The antibody Fv in this study covered a surface of the carboxylesterase BioH, from Gammaproteobacteria, made up of the start of the chain, neighboring strands and loops, and one face of a helix. All structures and binding outcomes described here came from computation, and none from experiment.

Target sequence: MNNIWWQTKGQGNVHLVLLHGWGLNAEVWRCIDEELSSHFTLHLVDLPGFGRSRGFGALSLADMAEAVLQQAPDKAIWLGWSLGGLVASQIALTHPERVQALVTVASSPLF

Starting antibody: VH: EVQLVESGGGLIQPGGSLRLSCAASGFKIKFVDISWVRQAPGKGLEWVSVIYLSGDTDYADSVKGRFTISRDNSKNTLYLQMSSLRAEDTAVYYCARDQQNFLAYWGQGTMVTVSS VL: DIQMTQSPFTLSASVGDRVTITCRASQSIGNNLNWYQQKPGKAPKLLIYAASVRASGVPSRFSGSESGTDFTLTISSLQPEDFATYYCQQSYSASSTFGQGTKVEIK

A model of the two together, with the target as the first chain:
Amino acid sequence: MNNIWWQTKGQGNVHLVLLHGWGLNAEVWRCIDEELSSHFTLHLVDLPGFGRSRGFGALSLADMAEAVLQQAPDKAIWLGWSLGGLVASQIALTHPERVQALVTVASSPLF
Amino acid sequence: EVQLVESGGGLIQPGGSLRLSCAASGFKIKFVDISWVRQAPGKGLEWVSVIYLSGDTDYADSVKGRFTISRDNSKNTLYLQMSSLRAEDTAVYYCARDQQNFLAYWGQGTMVTVSS
Amino acid sequence: DIQMTQSPFTLSASVGDRVTITCRASQSIGNNLNWYQQKPGKAPKLLIYAASVRASGVPSRFSGSESGTDFTLTISSLQPEDFATYYCQQSYSASSTFGQGTKVEIK
Repeated sequence: MNNIWWQTKGQGNVHLVLLHGWGLNAEVWRCIDEELSSHFTLHLVDLPGFGRSRGFGALSLADMAEAVLQQAPDKAIWLGWSLGGLVASQIALTHPERVQALVTVASSPLF
Repeated sequence: EVQLVESGGGLIQPGGSLRLSCAASGFKIKFVDISWVRQAPGKGLEWVSVIYLSGDTDYADSVKGRFTISRDNSKNTLYLQMSSLRAEDTAVYYCARDQQNFLAYWGQGTMVTVSS
Repeated sequence: DIQMTQSPFTLSASVGDRVTITCRASQSIGNNLNWYQQKPGKAPKLLIYAASVRASGVPSRFSGSESGTDFTLTISSLQPEDFATYYCQQSYSASSTFGQGTKVEIK
């Protein structure tokens, strides 16, 4: 499959984009996505080259960030784990107007 | 500012060919999916074709084998090559940017009339 | 193909009315359902995506909901600028399909 996989849950006024780590996919968020979606509009994504977002060659961090950002809501809280934290940080540095807040986490909520 | 501007519409006879263009600005088409959607006069919306950011394409059954969607990333432009045109292809043709499986941005449309 | 059956075809209403438009999918599509507004001579405008999420800048009087394969667009208090044609669209499959449209007219 050659397009980026997304799933939207909830309808809160504040948008939250969840970015997984290297070698994983958006399923890492399943244990908390119901609780979060009761407060936010969640945007779950498999980063290009991972999970259901297959068919991509090697992308630079900047190109991965741009591809994700161009399909993301106009303004959101960005939460990233590991590689996802780097993608979110790249977006916050290059497009600060799109980022309401940046959250980076050291460990996955899915163990 | 995101903009999409279609051009290339006009009057053509049945069996003829026409190429539509959609000039994009405010974003890079290489990073998104972009579709053609048409609307016959007084009728509803009909999806025609999509080109994915990967370069893969899909078409509605009504146009398969006759229409080809393509893009030129260096010119930031989407194309629809139409051939073997029929009267039922008469419509306003819109290009639309896909964002998470919804069409967030639309051009103004270009009119194609297929008539003898 | 996934068929989208939209009703009513035409709806007459007055300013201030609560308006409900429905769309039924021929199979399960999850929340992969979008709503668009179109005024004469203009391109469609996205109102709702993911069945219930308002697009940026869309007034809060517009809301979407789902129950199984039935989807509803509600306008809680119709305004003069809301007289238009409304379309649902499934985005579950690559071959996206639109409903036939609902024209909302002045009573």

Antibody residues carry H: for the heavy chain or L: for the light chain, and residues without a prefix belong to the target. Numbering runs sequentially along each chain, following no standard antibody scheme.

At the outset, CDR-H1 lay against the helix from Asp63 to Gln70, and CDR-H2 covered Asn2, Asn3, Ile4 and Phe56. CDR-H3 reached from Gln70, Gln71 and Ala72 across to Trp6, Thr8 and His43, while the light chain met the strands at Thr8, Thr41 and His43. Each trial was compared with the working design, the best one found up to that point.

## Trial 1: H:33, H:54 and H:99

Asparagine in place of H:Asp33, arginine in place of H:Ser54 and lysine in place of H:Gln99 gave a design that ranked higher than the start.

The aspartate had only grazed Asn3, whereas H:Asn33 hydrogen-bonded to Asn2. The serine had contacted Asn2, but the longer H:Arg54 bonded to Asn3 and the backbone of the target's Arg54 and Gly55, and lay against Phe56. H:Lys99 kept the glutamine's bond to the Ala72 backbone and added a salt bridge with Asp74, although it also approached the like-charged Arg98. Any of these gains could have contributed, and all three substitutions entered the working design.

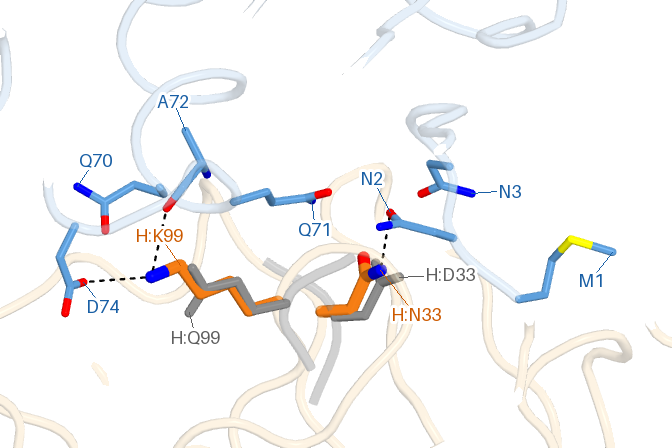
Lysine at H:99 and asparagine at H:33 near Asn2, Asn3, Gln71, Ala72 and Asp74, with old side chains gray, new ones orange and target residues blue. Throughout, dashed lines are the polar contacts of just the one model drawn; a bond that most other predictions lack is treated as absent in the text.

## Trial 2: H:52, H:56 and L:93

With phenylalanine in place of H:Tyr52, threonine in place of H:Asp56 and asparagine in place of L:Ser93, the antibody was predicted to bind more weakly.

Phenylalanine still covered Met1, Asn2 and Asn3, but lacked the hydroxyl to bond with the Met1 backbone. The other two positions remained at the fringe of the interface. Nearby, H:Asn33 and H:Gln100 lost their bonds to Asn2, so a disturbed polar network may have mattered more than the hydroxyl alone. The substitutions were dropped.

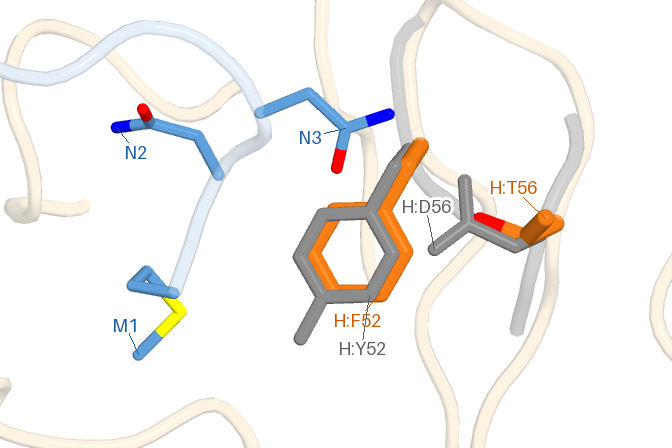
Phenylalanine at H:52 and threonine at H:56, with Met1, Asn2 and Asn3.

## Trial 3: H:31 and H:53

Leucine in place of H:Phe31, together with isoleucine in place of H:Leu53, ranked lower.

The smaller H:Leu31 no longer reached Asp63 on the helix. H:Ile53 stayed on Ile4 and Phe56 but gave up both its packing and its backbone hydrogen bond with Asn3. Both side chains were still hydrophobic, which suggested that shape mattered at one site or both. Neither was kept.

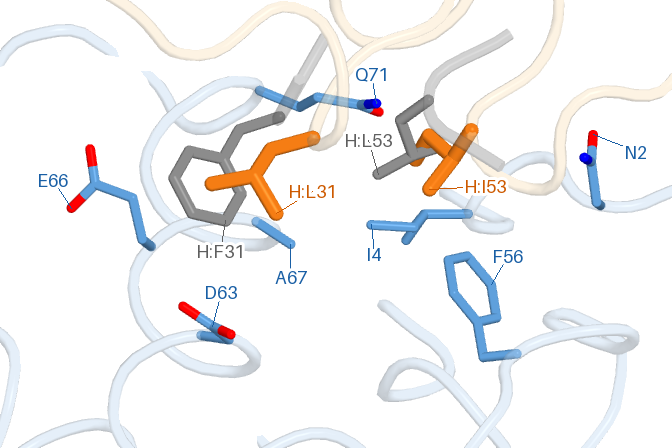
Leucine at H:31 and isoleucine at H:53, with Ile4, Phe56, Asp63, Glu66 and Ala67.

## Trial 4: H:101

Tyrosine in place of H:Asn101 left the ranking about the same.

The asparagine in CDR-H3 had hardly met Asn2 and Trp6, while the tyrosine rested against both and bonded to the Trp6 backbone. These added contacts brought no clear predicted benefit, and the asparagine stayed.

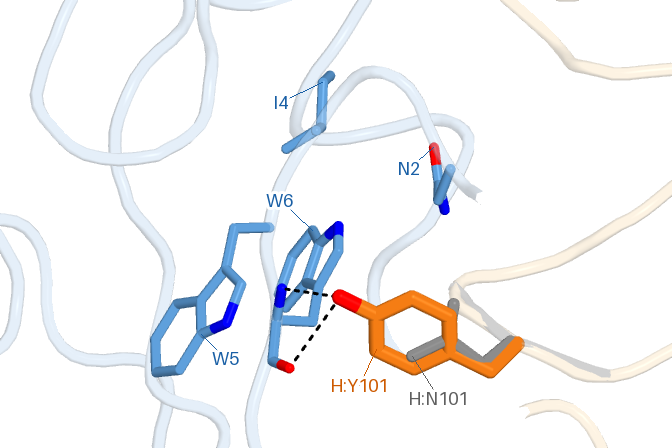
Tyrosine at H:101, with Asn2, Ile4, Trp5 and Trp6.

## Trial 5: H:52

Predicted binding was essentially unchanged with tryptophan in place of H:Tyr52.

The larger ring covered the same three target residues without bonding to the Met1 backbone, and H:Gln100 lost its backbone bond to Asn2. Aromatic coverage was apparently enough here, with the tyrosine's hydrogen bond dispensable. The working design retained tyrosine.

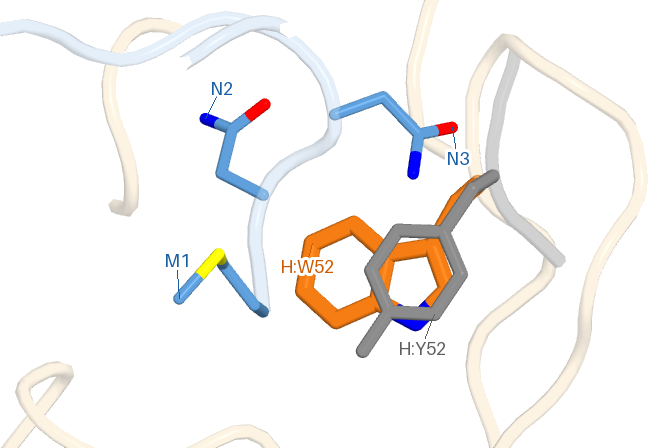
Tryptophan at H:52, with Met1, Asn2 and Asn3.

## Trial 6: H:98

The design with asparagine in place of H:Asp98 was predicted to bind more tightly.

Neither side chain held a lasting contact with the target. Elsewhere, however, the H:Gln100 backbone gained a hydrogen bond to Gln71, and L:Ser56 gained one to Asp74. Removing a negative charge may have settled CDR-H3 or suited the acidic residues on this surface, but either explanation was only an inference. H:Asn98 was carried forward.

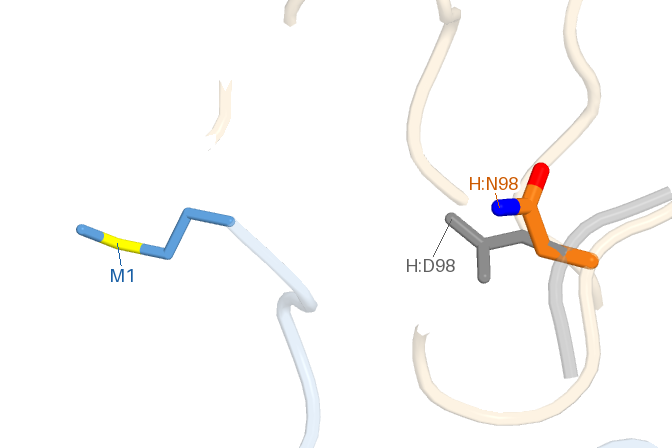
Asparagine at H:98, with Met1.

## Trial 7: H:33, H:97 and L:94

Methionine in place of H:Asn33, lysine in place of H:Arg97 and asparagine in place of L:Ala94 lowered the ranking.

Methionine traded the hydrogen bond to Asn2 for packing against Asn3. Arginine, whose guanidinium group offers several donors, had held both the backbone and the side chain of Gln70, while lysine held only the side chain. L:Asn94 lost the alanine's faint contact with Met1. The missing hydrogen bonds were plausible causes, though their effects could not be separated, and the set was discarded.

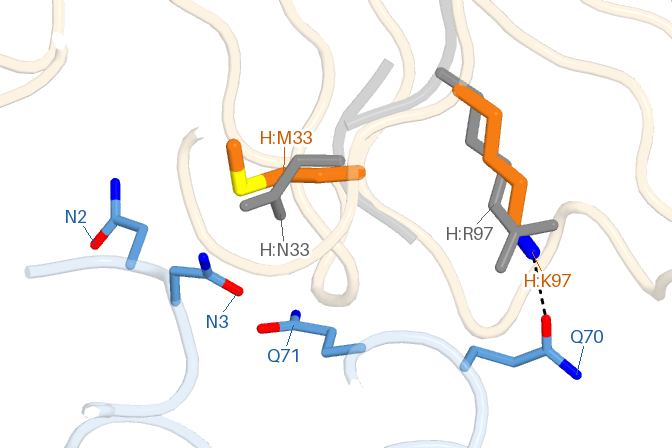
Methionine at H:33 and lysine at H:97, with Asn2, Asn3, Gln70 and Gln71.

## Trial 8: L:30

Aspartate in place of L:Gly30 made no real difference to the ranking.

This CDR-L1 position had no persistent target contact before or after, so the new charge presumably had little to act on. Glycine remained.

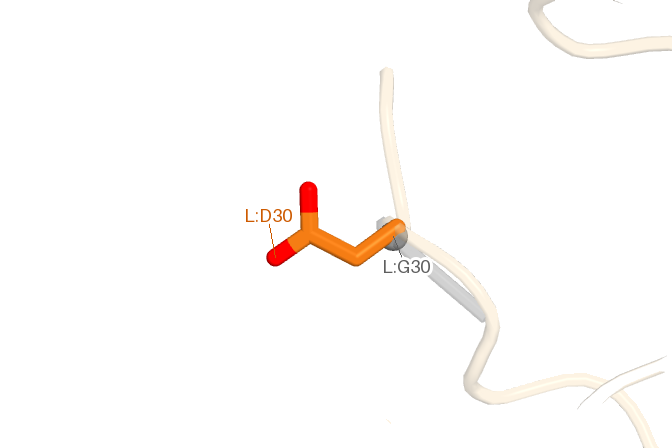
Aspartate at L:30, with no target residue near enough to draw.

## Trial 9: H:52

Tryptophan in place of H:Tyr52, now alongside H:Asn98, ranked level with the working design.

The ring lay on Met1 and Asn2, without the tyrosine's contact with Asn3 or its bond to the Met1 backbone. As in trial 5, the position tolerated a larger aromatic group without rewarding it, and tryptophan was not adopted.

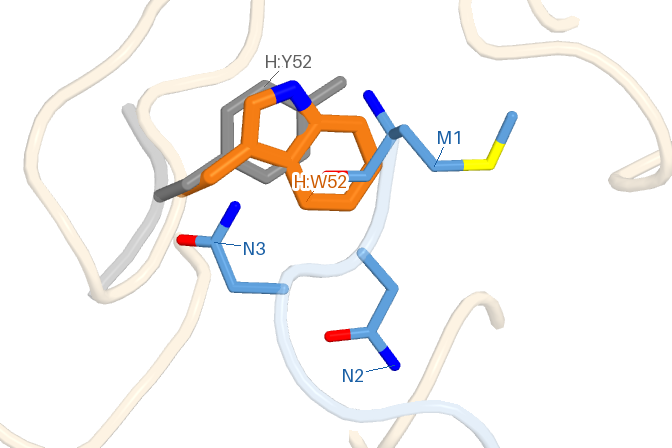
Tryptophan at H:52, with Met1, Asn2 and Asn3.

## Trial 10: H:101 and L:56

Combining tyrosine in place of H:Asn101 with threonine in place of L:Ser56 produced a design that ranked higher.

Where the asparagine had just brushed Asn2, H:Tyr101 packed against Met1, Asn2 and Trp6 and bonded to the Trp6 backbone. L:Thr56 preserved the serine's hydrogen bond to Asp74. The tyrosine made the more visible change, but it had been neutral alone in trial 4, before H:Asn98 arrived. The gain could therefore be assigned only to the pair in this setting, and both joined the working design.

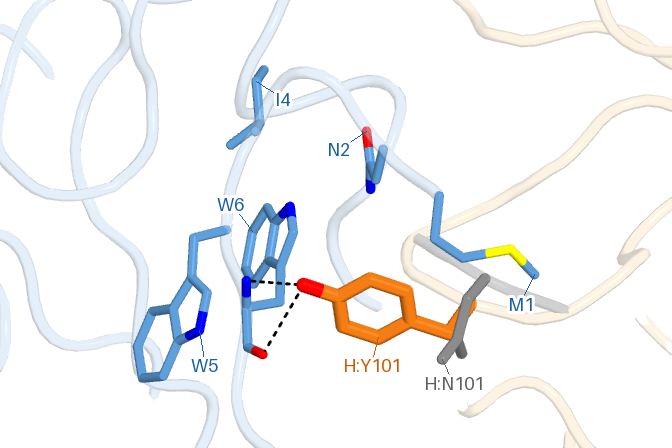
Tyrosine at H:101, with Met1, Asn2, Ile4, Trp5 and Trp6.

## Trial 11: L:52

With methionine in place of L:Ser52, predicted binding held steady.

Both side chains leaned on Gln11, in a target loop. The longer, more hydrophobic methionine found no additional partner and was set aside.

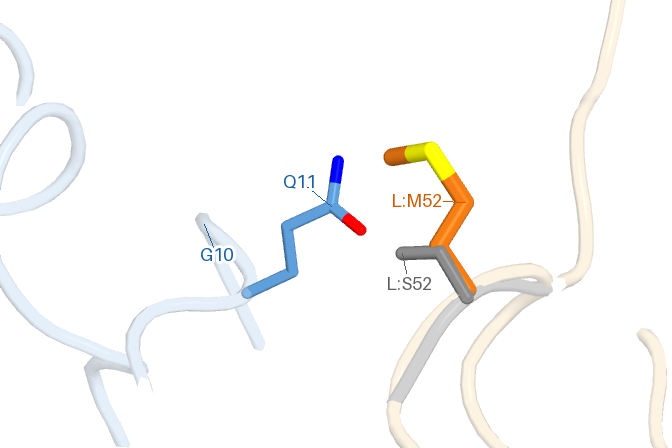
Methionine at L:52, with Gly10 and Gln11.

## Trial 12: L:49 and L:94

Phenylalanine in place of L:Tyr49 and glycine in place of L:Ala94 ranked about even with the working design.

Either ring at framework position L:49 packed against His43, suggesting that the hydroxyl added little. Glycine, like alanine, only skimmed Met1. Neither substitution was retained.

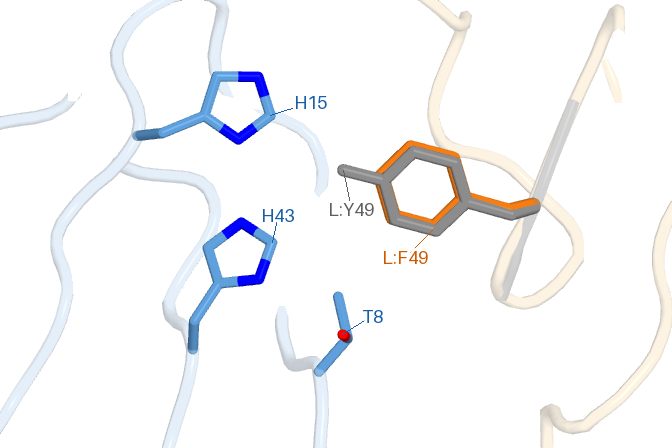
Phenylalanine at L:49, with Thr8, His15 and His43.

## Trial 13: H:32

The ranking scarcely moved with asparagine in place of H:Val32.

Valine had packed against Gln70, and asparagine hydrogen-bonded to it instead, while the H:Gln100 backbone lost its bond to Gln71. Glutamine offers both a short aliphatic stretch and a polar tip, which may explain why either partner served. Valine stayed.

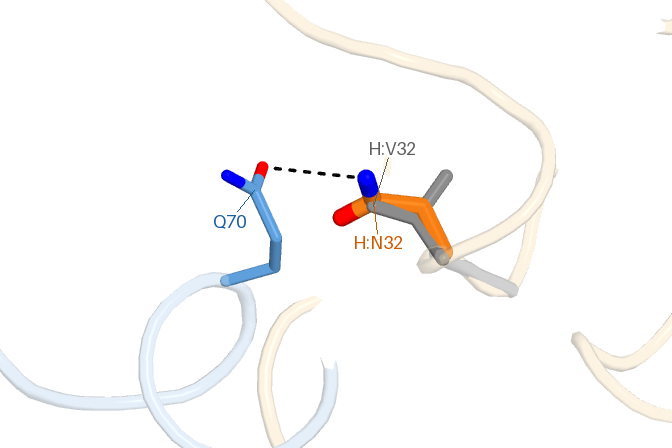
Asparagine at H:32, with Gln70.

## Trial 14: H:31, L:31 and L:93

With histidine in place of H:Phe31, aspartate in place of L:Asn31 and arginine in place of L:Ser93, the antibody was predicted to bind much more weakly.

Its position on the target shifted. The phenylalanine's packing on Asp63, Glu66 and Ala67 vanished, leaving the more polar histidine just in reach of Gln70. L:Asp31, lacking the amide's hydrogen-bond donor, lost the bond to the Thr8 backbone, and L:Arg93 stayed marginal to Met1. Losing a hold with each chain probably loosened the complex, though no single substitution could be blamed. All were rejected.

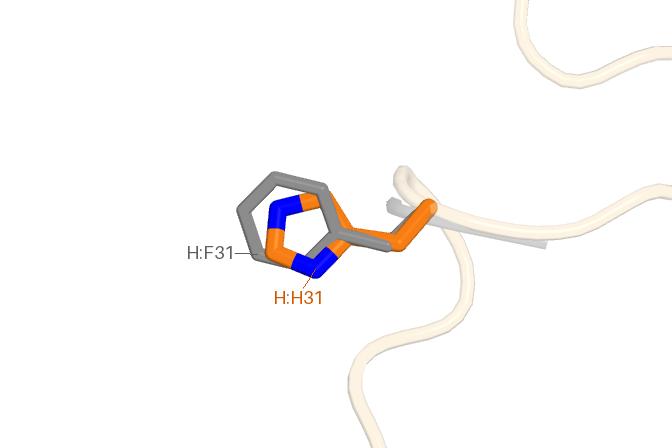
Histidine at H:31, with the old binder laid onto the new pose and no target residue near enough to draw.

## Trial 15: H:54

Glutamate in place of H:Arg54 ranked much the same as the working design.

Despite the reversed charge, glutamate still bonded to Asn3 and packed against Asn3 and Phe56. The backbone bonds to the target's Arg54 and Gly55 disappeared, as did the contacts of H:Leu53 and H:Asp56 with Asn3, while H:Leu103 and L:Ser96 gained packing on Met1. These changes may have offset one another, and a positive charge did not appear essential. Arginine was retained.

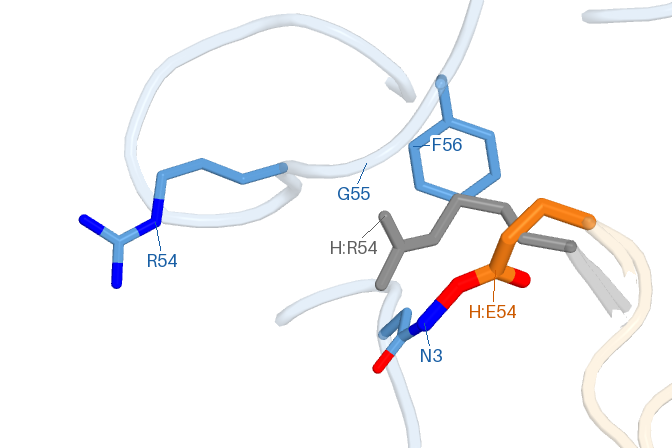
Glutamate at H:54, with the target's Asn3, Arg54, Gly55 and Phe56.

## Trial 16: H:52 and H:53

Tryptophan in place of H:Tyr52, paired with threonine in place of H:Leu53, ranked lower.

Tryptophan covered the first three target residues and bonded to the Met1 backbone. Threonine kept Phe56 and bonded to Gln71, but lost the leucine's contacts with Asn3 and Ile4, and H:Arg54 and H:Asp56 each lost a bond to Asn3. Since tryptophan alone had twice been neutral, threonine was the likelier cause. Like isoleucine in trial 3, it branches close to the backbone, a shape that may have fitted poorly here. The pair was dropped.

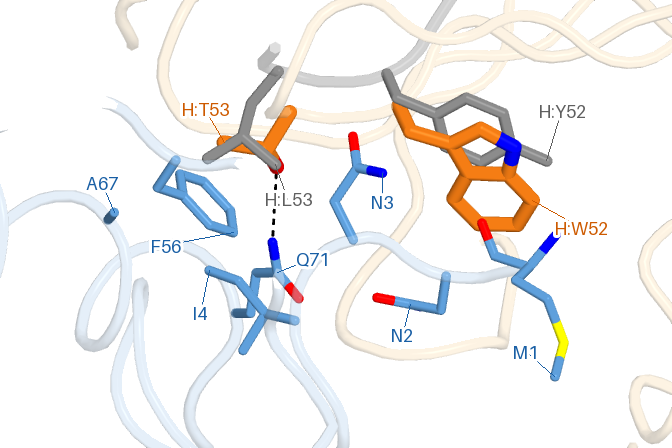
Threonine at H:53 and tryptophan at H:52, with Met1, Asn2, Asn3, Ile4, Phe56 and Gln71.

## Trial 17: H:99

Tryptophan in place of H:Lys99 ranked far lower.

The indole packed against Gln71, Ala72 and Pro73, and the residue bonded to the backbone of the first two, but the salt bridge with Asp74 was gone. Its neighbor H:Gln100 also lost a bond to Thr8 and its own backbone bond to Gln71. The missing charge and the added bulk probably outweighed both the new packing and the relief from Arg98. Lysine stayed.

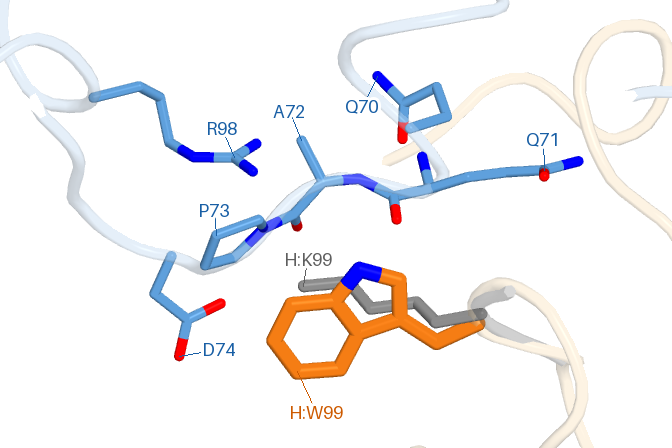
Tryptophan at H:99, with Gln70, Gln71, Ala72, Pro73, Asp74 and Arg98.

## What the predictions favored

The best design was that of trial 10, which ranked far higher than the start and had a confidently modelled interface. It carried H:Asn33, H:Arg54, H:Asn98, H:Lys99, H:Tyr101 and L:Thr56.

Final antibody: VH: EVQLVESGGGLIQPGGSLRLSCAASGFKIKFVNISWVRQAPGKGLEWVSVIYLRGDTDYADSVKGRFTISRDNSKNTLYLQMSSLRAEDTAVYYCARNKQYFLAYWGQGTMVTVSS VL: DIQMTQSPFTLSASVGDRVTITCRASQSIGNNLNWYQQKPGKAPKLLIYAASVRATGVPSRFSGSESGTDFTLTISSLQPEDFATYYCQQSYSASSTFGQGTKVEIK

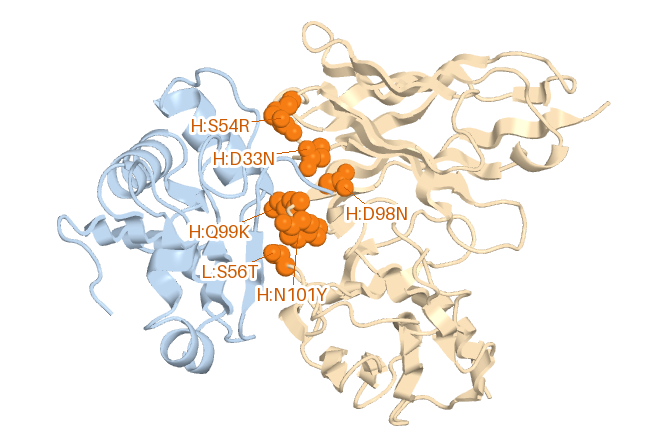
The final complex, with the target pale blue, the antibody pale orange and side chains that differ from the start as orange spheres.

The clearest preferences lay in CDR-H3: lysine at H:99 facing Asp74, and neutral asparagine over aspartate at H:98. H:Gln100, never varied, linked Thr8, His43 and Gln71, and H:Tyr105 and L:Thr56 added hydrogen bonds to Asp74. Tyrosine at H:101, lying over Trp6, was favored in the company of H:Asn98 and L:Thr56.

Around the start of the target chain, the predictions favored a large aromatic ring at H:52, leucine at H:53 against Ile4 and Phe56, and asparagine at H:33 for Asn2. H:54 accepted a long polar side chain of either charge. On the helix, they favored phenylalanine at H:31 and arginine at H:97, and on the strands, an amide at L:31 for the Thr8 backbone. The preferences at H:31, H:33, H:53, H:97 and L:31 rested on combined substitutions and were less certain.

H:32, L:30, L:49, L:52 and L:94 tolerated some change without predicted gain. The changes to avoid were a bulky aromatic group at H:99 and, more tentatively, β-branched residues at H:53 and any combination that gave up both the helix packing and the light chain's bond to Thr8.